# Editing a minibinder against a bacterial nucleotidyl transferase domain

The starting design is an 88-residue minibinder that lays its first and fourth helices against a bacterial polymerase nucleotidyl transferase domain-containing protein. All structures and binding outcomes here are computed, and none comes from an experiment.

Target sequence: MSPTPQLPVSTKGDLVALLSVNEPSLRGLGVQRLGLFGSFRRDQPTSESDVDLYVEFAPGQATFDHFMDLSFFCEALFGRRVEIVTPNSLSPHLGPHILRDLEYVLG

Starting binder sequence: MSERHRRYMKWYLKRLARRFGRLGLTDDQVEEIIEIMEEFAYRVSDGELTLEEAEEILEEILSDEFGFPEDIRDVIIQRFLNFADLLQ

Predicted complex (target, then binder):
């Protein structure tokens, strides 16, 4: 069950609170750990910012269905577009920068 | 690829179009890149291309046909890998 659409989340603190309240749903979508990077991690989002999430799925849970369901769920939850990166999708060029910027906020 | 997966992929690629527009790409460039990413995703899912092959060909297209600088190419490639890795 997706949450009711809300006004776009506008701060890191509000985003983290929404994630905490919805932890059971996120676990049900296969999430083991979740981190922030990008403008929300730095608490400097603009009205145009997407939410950048680094998601570690539990063993056997990294499926296309879970990835898309999680994307859809998070977009509805935050009222913003979401970009999800997983450990196996990190590119050699951006991966190190993402990991350096990363802050785990769930798990 | 199942019909459910096709609908999810189209939904996801629409989201990426906005992000690519903020990189300074024209609407025509964004549309073309999204179509290429969709085609490569189908070919990766069907086993016609490995993810590595699709990544290499996409890189060449972005460099040679579009003339994008490395930083823009890196962002586009990362976005392709984000979903296409899971289609193998």
């Amino acid at each position: 069950m997706s949450p009711t659409p809300q006004l776009p989340v506008s701060t890191k603190g509000d985003l983290v609170a929404l994630l905490s309240v919805n932890e059971p749903s996120l676990r049900g979508l296969g999430v083991q750990r979740l981190g922030l990077f990008g403008s929300f991690r730095r608490d400097q989002p603009t009205s145009e910012s997407d939410v950048d999430l680094y998601v570690e799925f539990a063993p056997g849970q990294a499926t296309f269905d879970h990835f898309m369901d999680l994307s859809f769920f998070c977009e509805a939850l935050f009222g913003r577009r979401v970009e999800i990166v997983t450990p196996n999708s990190l590119s050699p060029h951006l991966g190190p920068h993402i990991l350096r910027d990363l802050e785990y906020v769930l798990g | 690829m199942s019909e459910r997966h096709r609908r999810y992929m189209k939904w996801y690629l629409k989201r990426l179009a906005r992000r690519f527009g903020r990189l300074g790409l024209t609407d025509d460039q964004v549309e073309e890149i999204i179509e290429i990413m969709e085609e490569f995703a189908y070919r990766v899912s069907d086993g016609e291309l490995t993810l590595e092959e699709a990544e290499e060909i996409l890189e060449e297209i972005l460099s040679d046909e579009f003339g994008f600088p490395e930083d823009i190419r890196d962002v586009i490639i990362q976005r392709f890998l984000n979903f296409a890795d899971l289609l193998q």

The binder's helix 1 follows the target helix running from Phe64 to Glu75, then brings arginines up to the target's Glu48, Asp50 and Asp52. Helix 4 crosses the target's strand at Glu83 to Val85, meeting Asn88 to Leu94 on one side and Phe64 and Phe67 on the other. Each step edits the best design so far and is compared with it.

## Step 1: F83P

Is it correct to say that F83P improves predicted binding? No, it does far worse and is dropped. The binder's Phe83 rests against the target's Phe64 and Phe67, but the proline variant cannot be placed reliably. Proline removes the aromatic ring and lacks a backbone NH, so it probably also distorts helix 4.

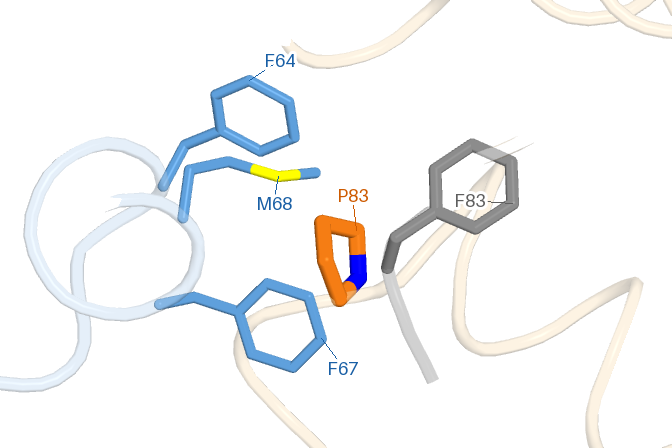
F83P, overlaid on the earlier design's pose near Phe64, Phe67 and Met68, with the old side chain gray, the new one orange and target residues blue. Here and below, any dashes link polar atoms that lie close in one sampled model; the text counts only contacts that most of the models share.

## Step 2: D74L

Would D74L be worth keeping? No, predicted binding declines sharply. Asp74 in helix 4 lies against the target's His93 and Leu94, while leucine retains only His93, and several helix 1 contacts shift. This loop may prefer a small, polar neighbor.

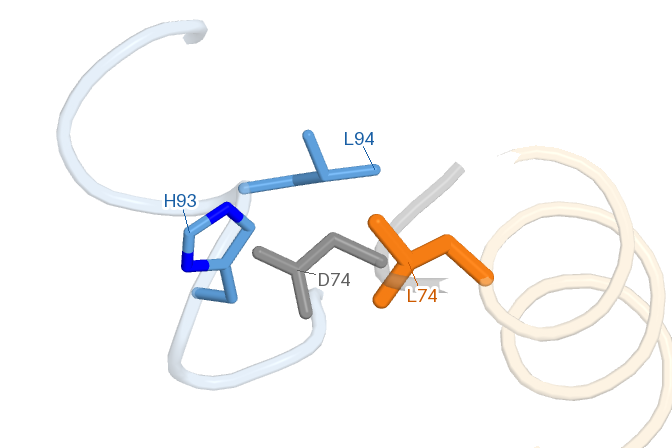
D74L beside the target's His93 and Leu94.

## Step 3: D85V

Is D85V a gain-of-affinity edit? Yes, predicted affinity improves, and the edit is kept. Valine meets the target's Asn88 and Ser89 just as aspartate does, so the contacts alone do not explain the gain. It may spare the cost of stripping water from a charge that has no positive partner.

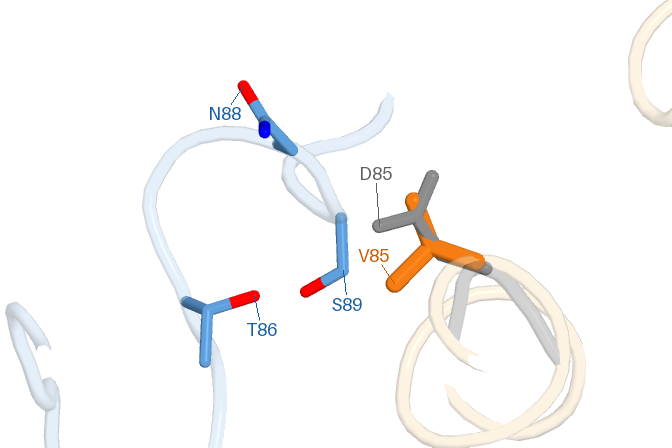
D85V beside the target's Thr86, Asn88 and Ser89.

## Step 4: R79S and V85S

True or false: with R79S and V85S, the design binds about as well as before? False; it is predicted to bind far worse, and both edits are dropped. In helix 4, Ser79 gives up arginine's salt bridge to the target's Glu83, and Ser85 only grazes the loop that valine rests against. Either loss could be responsible.

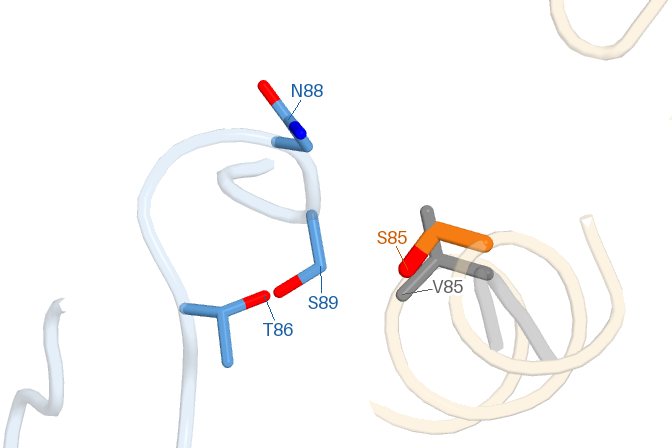
V85S near the target's Thr86, Asn88 and Ser89.

## Step 5: R22Q and L86F

Does the variant with R22Q and L86F outperform the best design so far? Yes, it is predicted to bind better, and both edits carry forward. Gln22 in helix 1 surrenders a salt bridge to the target's Asp50 and just brushes Glu48. Phe86 keeps leucine's contacts with the target's Ala62, Phe64 and Phe67 and adds Phe57 and Thr63. Fuller coverage of this aromatic patch is a plausible cause, though the edits' effects cannot be separated.

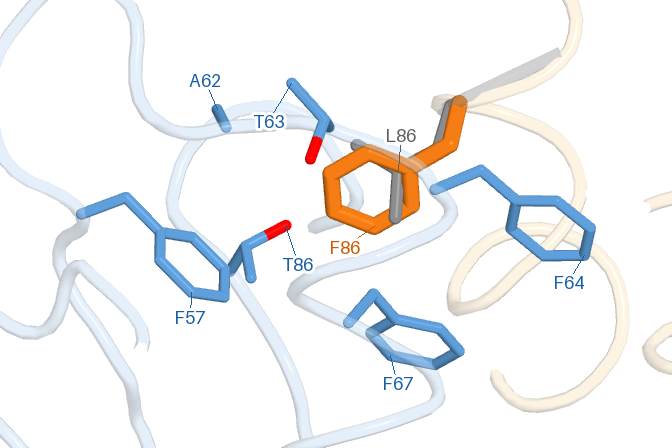
L86F among the target's Phe57, Ala62, Thr63, Phe64 and Phe67.

## Step 6: R15K

If R15K were adopted, would binding benefit? Not especially; the prediction barely changes, and Arg15 stays in helix 1. Lysine preserves the salt bridge to the target's Glu75 and adds a hydrogen bond to the backbone of Val82. Either flexible, positive side chain appears to serve.

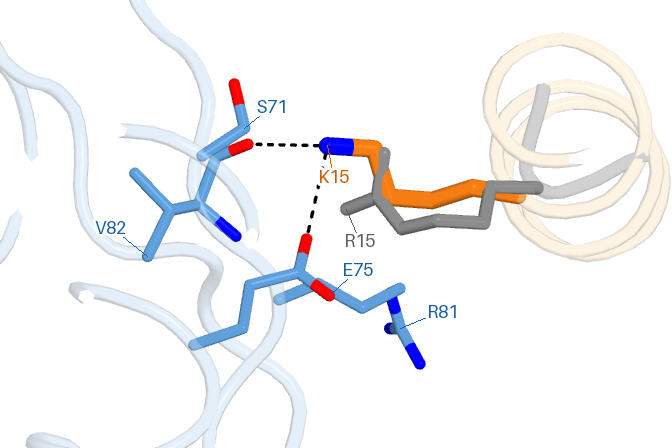
R15K near the target's Glu75, Arg81 and Val82.

## Step 7: L81Y

Does L81Y raise affinity? No, predicted affinity falls steeply, so leucine stays. Tyrosine keeps leucine's contacts with the target's Ser89 and Ser91 and reaches Pro92. However, the binder's His5 loses its hydrogen bond to the target's Asp65, and other contacts rearrange, suggesting that the bulky ring unsettles the fit.

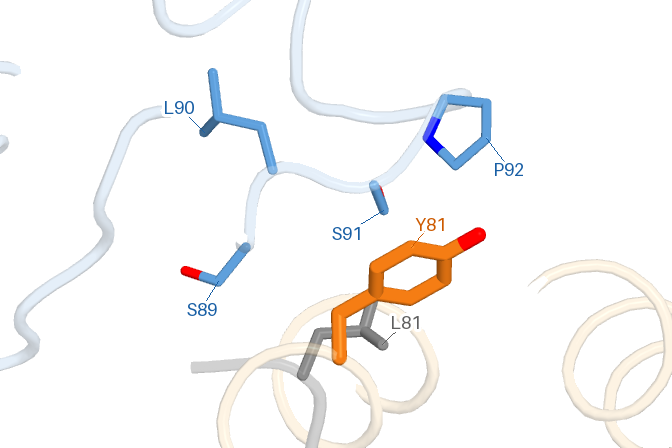
L81Y along the target's Ser89, Ser91 and Pro92.

## Step 8: R4Q and Y8F

True or false: R4Q and Y8F together leave binding about the same? True, by prediction, and neither is adopted. In helix 1, Gln4 trades a salt bridge with the target's Asp65 for contact with Met68. Phe8 loses tyrosine's hydrogen bond to the target's Asp69 but stays against Phe64, Met68 and Phe72 and gains Phe67 and Ser71. The added packing may offset the lost polar bonds.

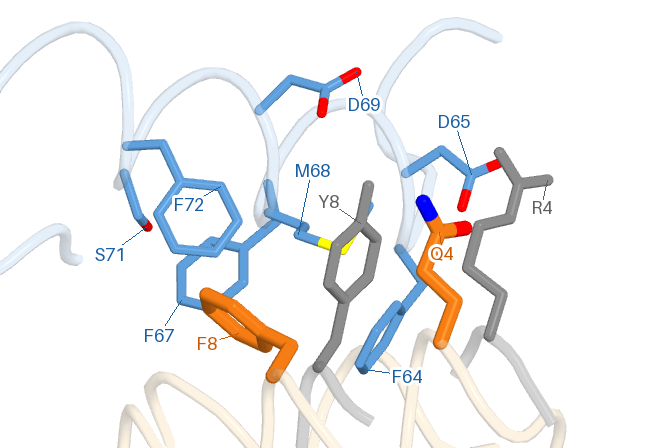
R4Q and Y8F along the target's Phe64, Asp65, Met68, Asp69 and Phe72.

## Step 9: E70W and L81Y

Is it correct that E70W with L81Y beats the best design so far? No, the pair is predicted to do far worse and is discarded. Glu70 in helix 4 only skims the target's His93, and tryptophan finds no lasting partner. Tyr81 again reaches the target's Pro92. Since L81Y alone is enough for a large drop, little can be concluded about E70W.

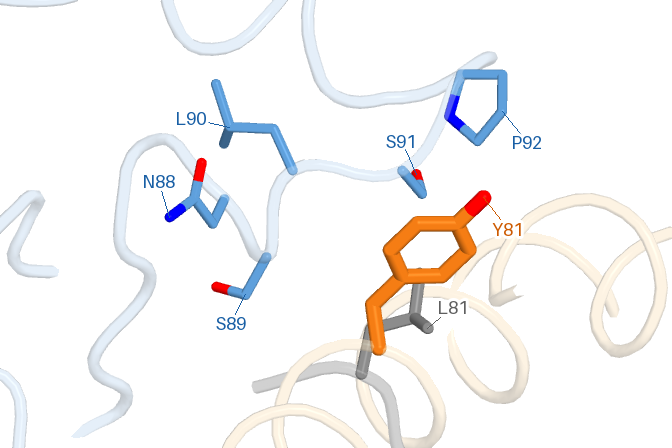
L81Y beside the target's loop from Asn88 to Pro92.

## Step 10: N82Q

Would N82Q be worth adopting? No, modelled binding declines greatly. Asn82 in helix 4 hydrogen-bonds to the target's Glu83 and Ser89 and lies against Val85. The longer glutamine loses Glu83 while reaching Phe67, Ile84 and Thr86. Despite these extra contacts, asparagine's shorter reach seems to fit better.

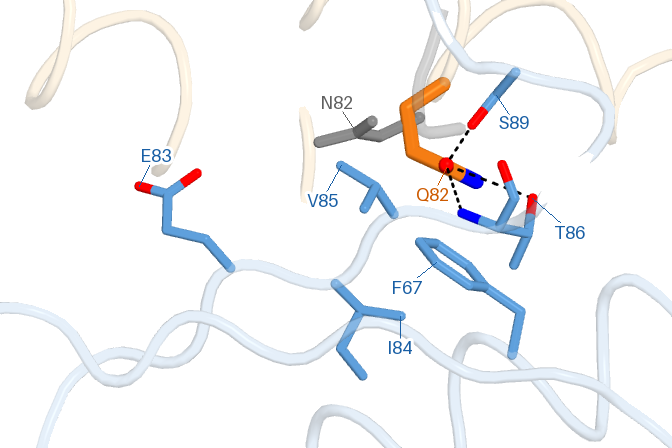
N82Q near the target's Phe67, Glu83, Thr86 and Ser89.

## Step 11: N82K

Is N82K a gain-of-affinity edit? No, it greatly reduces predicted affinity and is dropped. Lysine forms a salt bridge with the target's Glu83 and touches Phe67, but leaves Val85 and Ser89. The binder's Gln78 also loses its hydrogen bond to the target's Ser91. A complementary charge apparently cannot make up for excess length here.

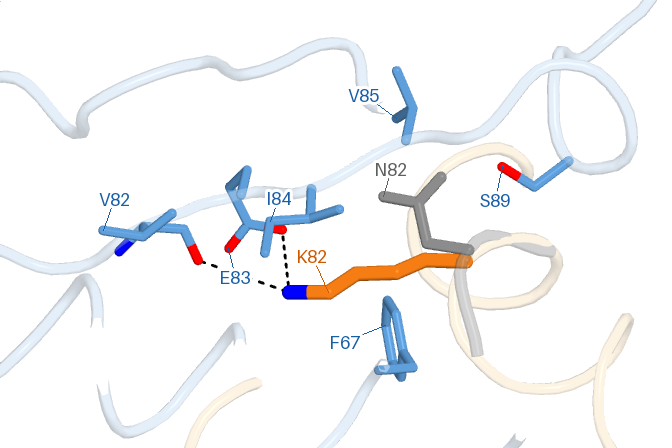
N82K near the target's Phe67, Glu83, Val85 and Ser89.

## Step 12: F86Q

True or false: the F86Q variant and the best design so far bind about equally? False; the variant is predicted to bind worse, so Phe86 stays. Glutamine still meets the target's Phe64 and Phe67 but no longer Phe57, Ala62 or Thr63. A polar amide probably covers this greasy patch less well than a ring.

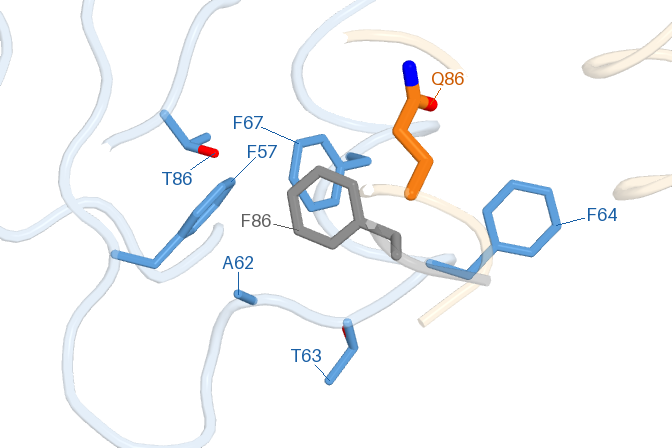
F86Q facing the target's Phe57, Ala62, Thr63, Phe64 and Phe67.

## Step 13: Q22E

Does Q22E outperform the best design so far? No, predicted performance is on par, and Gln22 remains. Glutamate swaps a glancing contact with the target's Glu48 for a salt bridge with Arg81. At the edge of the interface, water may weaken such a pairing.

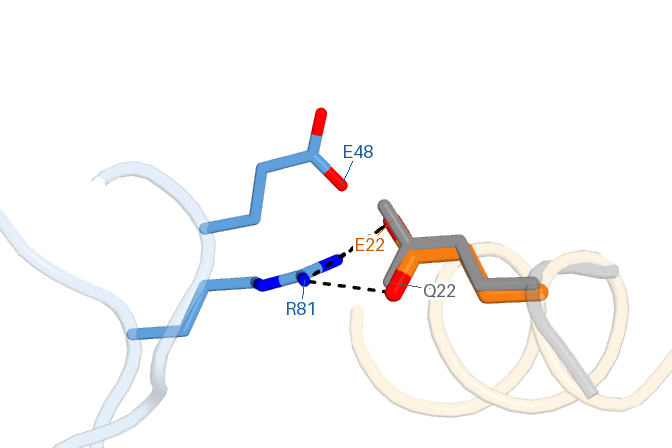
Q22E near the target's Glu48 and Arg81.

## Step 14: R19E

If R19E were adopted, would it help binding? Not especially; computed binding barely moves, and Arg19 stays in helix 1. Arginine forms salt bridges with the target's Asp50 and Glu83, whereas glutamate puts a like charge beside both. The contacts do not explain why this reversal is tolerated.

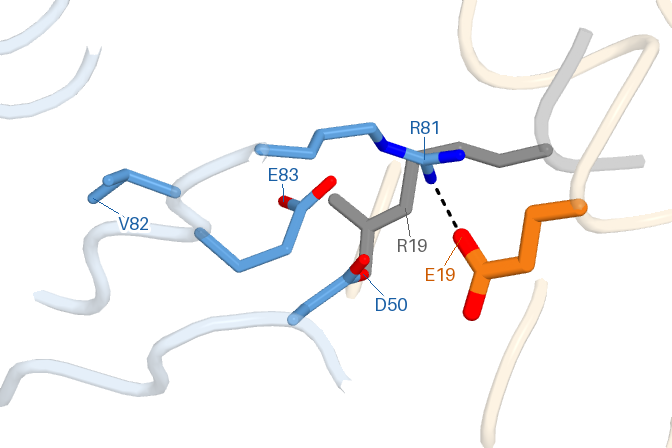
R19E near the target's Asp50, Arg81 and Glu83.

## Step 15: R15Y

Does R15Y bring a gain in affinity? No, predicted affinity drops sharply, and the edit is discarded. Tyrosine abandons the salt bridge with the target's Glu75 and leans against Arg81, while hydrogen bonds from the binder's His5 and Gln78 disappear. Since lysine is tolerated, the position likely needs positive charge, flexibility or both.

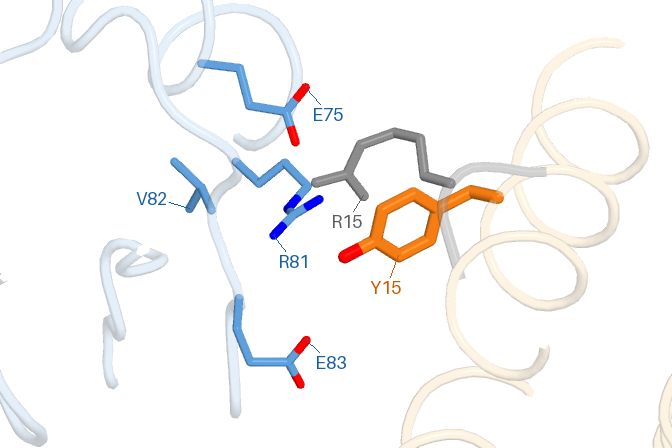
R15Y near the target's Glu75 and Arg81.

## Step 16: D74L and N82H

True or false: D74L with N82H binds about as well as the best design so far? False; predicted binding is far worse, and neither is kept. Leu74 leaves the target's His93 and hardly reaches Leu94. His82 touches the target's Phe67 but loses asparagine's bonds to Glu83 and Ser89. D74L already does badly alone, so histidine's share is uncertain.

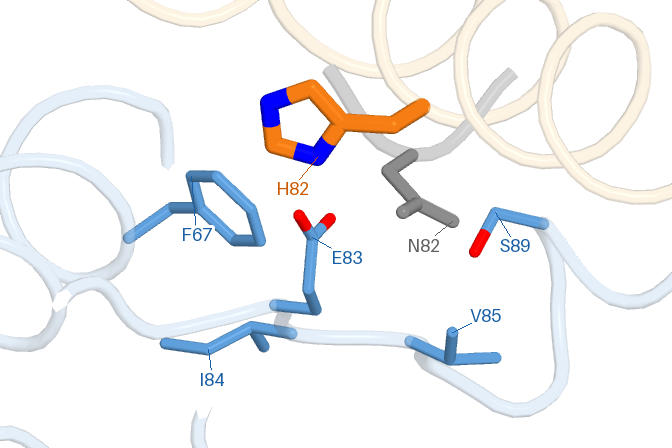
N82H near the target's Phe67, Glu83, Val85 and Ser89.

## Step 17: Y8F

Is it correct that Y8F alone improves binding? No, the prediction is level, and Tyr8 is retained. Phenylalanine again loses the hydrogen bond to the target's Asp69 while nestling among Phe64, Phe67, Met68 and Phe72. The hydroxyl therefore looks dispensable.

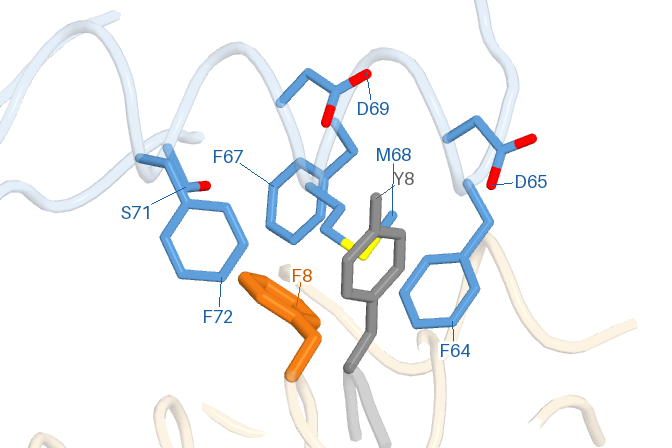
Y8F among the target's Phe64, Phe67, Met68, Asp69 and Phe72.

## Step 18: D74I

Would D74I be worth keeping? No, predicted binding declines. Isoleucine touches the target's His93 and Leu94 just as aspartate does, so the contacts offer no explanation. With leucine also disfavored, aspartate's polarity or small size may be what counts.

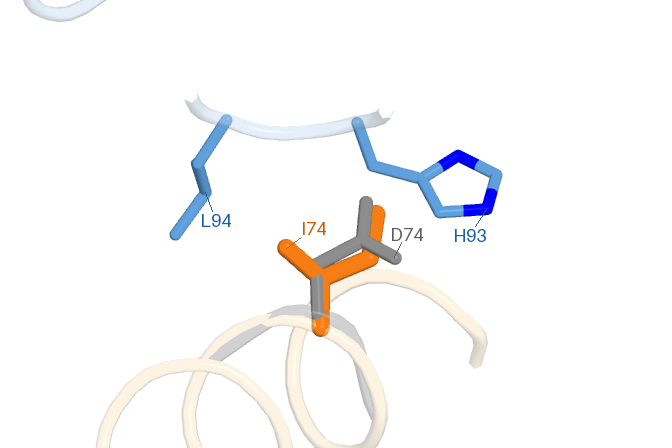
D74I beside the target's His93 and Leu94.

## Step 19: W11R

Is W11R a gain-of-affinity edit? Yes, predicted affinity improves, and the edit is kept. Trp11 in helix 1 meets the target's Met68, Phe72 and Glu75. Arginine retains only Phe72, which the binder's Arg15 now touches too, and some polar bonds from helix 4 lapse. The contacts do not clearly account for the gain, though positive charge may suit this acidic target helix.

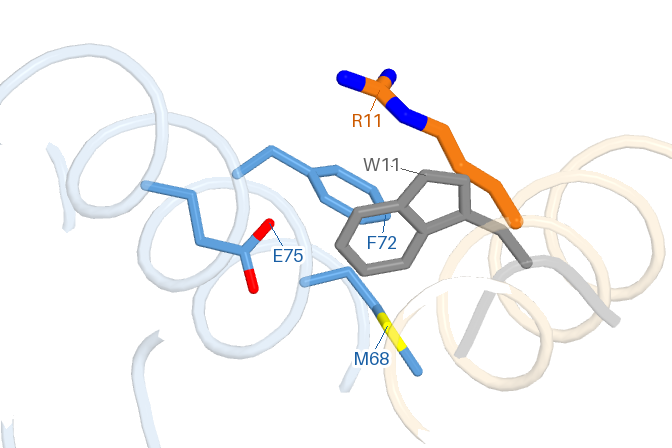
W11R near the target's Met68, Phe72 and Glu75.

## The final design

The best design overall carries W11R, R22Q, D85V and L86F. It is predicted to bind far better than the start, with a confidently modelled interface.

Final binder sequence: MSERHRRYMKRYLKRLARRFGQLGLTDDQVEEIIEIMEEFAYRVSDGELTLEEAEEILEEILSDEFGFPEDIRDVIIQRFLNFAVFLQ

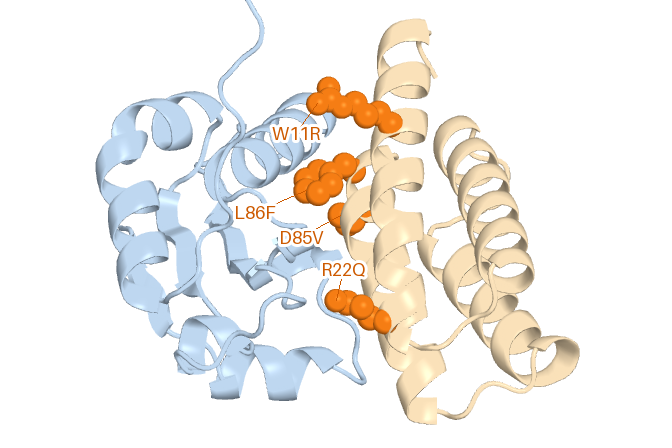
The final complex, with the target pale blue, the binder pale orange and side chains that differ from the start as orange spheres.

## What this target wants from a binder

The predictions favor aromatic side chains at binder positions 8, 83 and 86, covering the target's hydrophobic face around Phe64, Phe67 and Met68. In helix 1, they favor arginine over tryptophan at 11, and arginine or lysine at 15 opposite the target's Glu75. Binder positions 4, 19 and 22 appear more forgiving.

In helix 4, the predictions favor compact residues: Asp74, Leu81, Asn82 and Val85. They argue against leucine or isoleucine at 74, tyrosine at 15 or 81, longer side chains at 82, proline at 83, glutamine at 86, and serines at 79 and 85 together. An extra contact or salt bridge does not by itself ensure better predicted binding.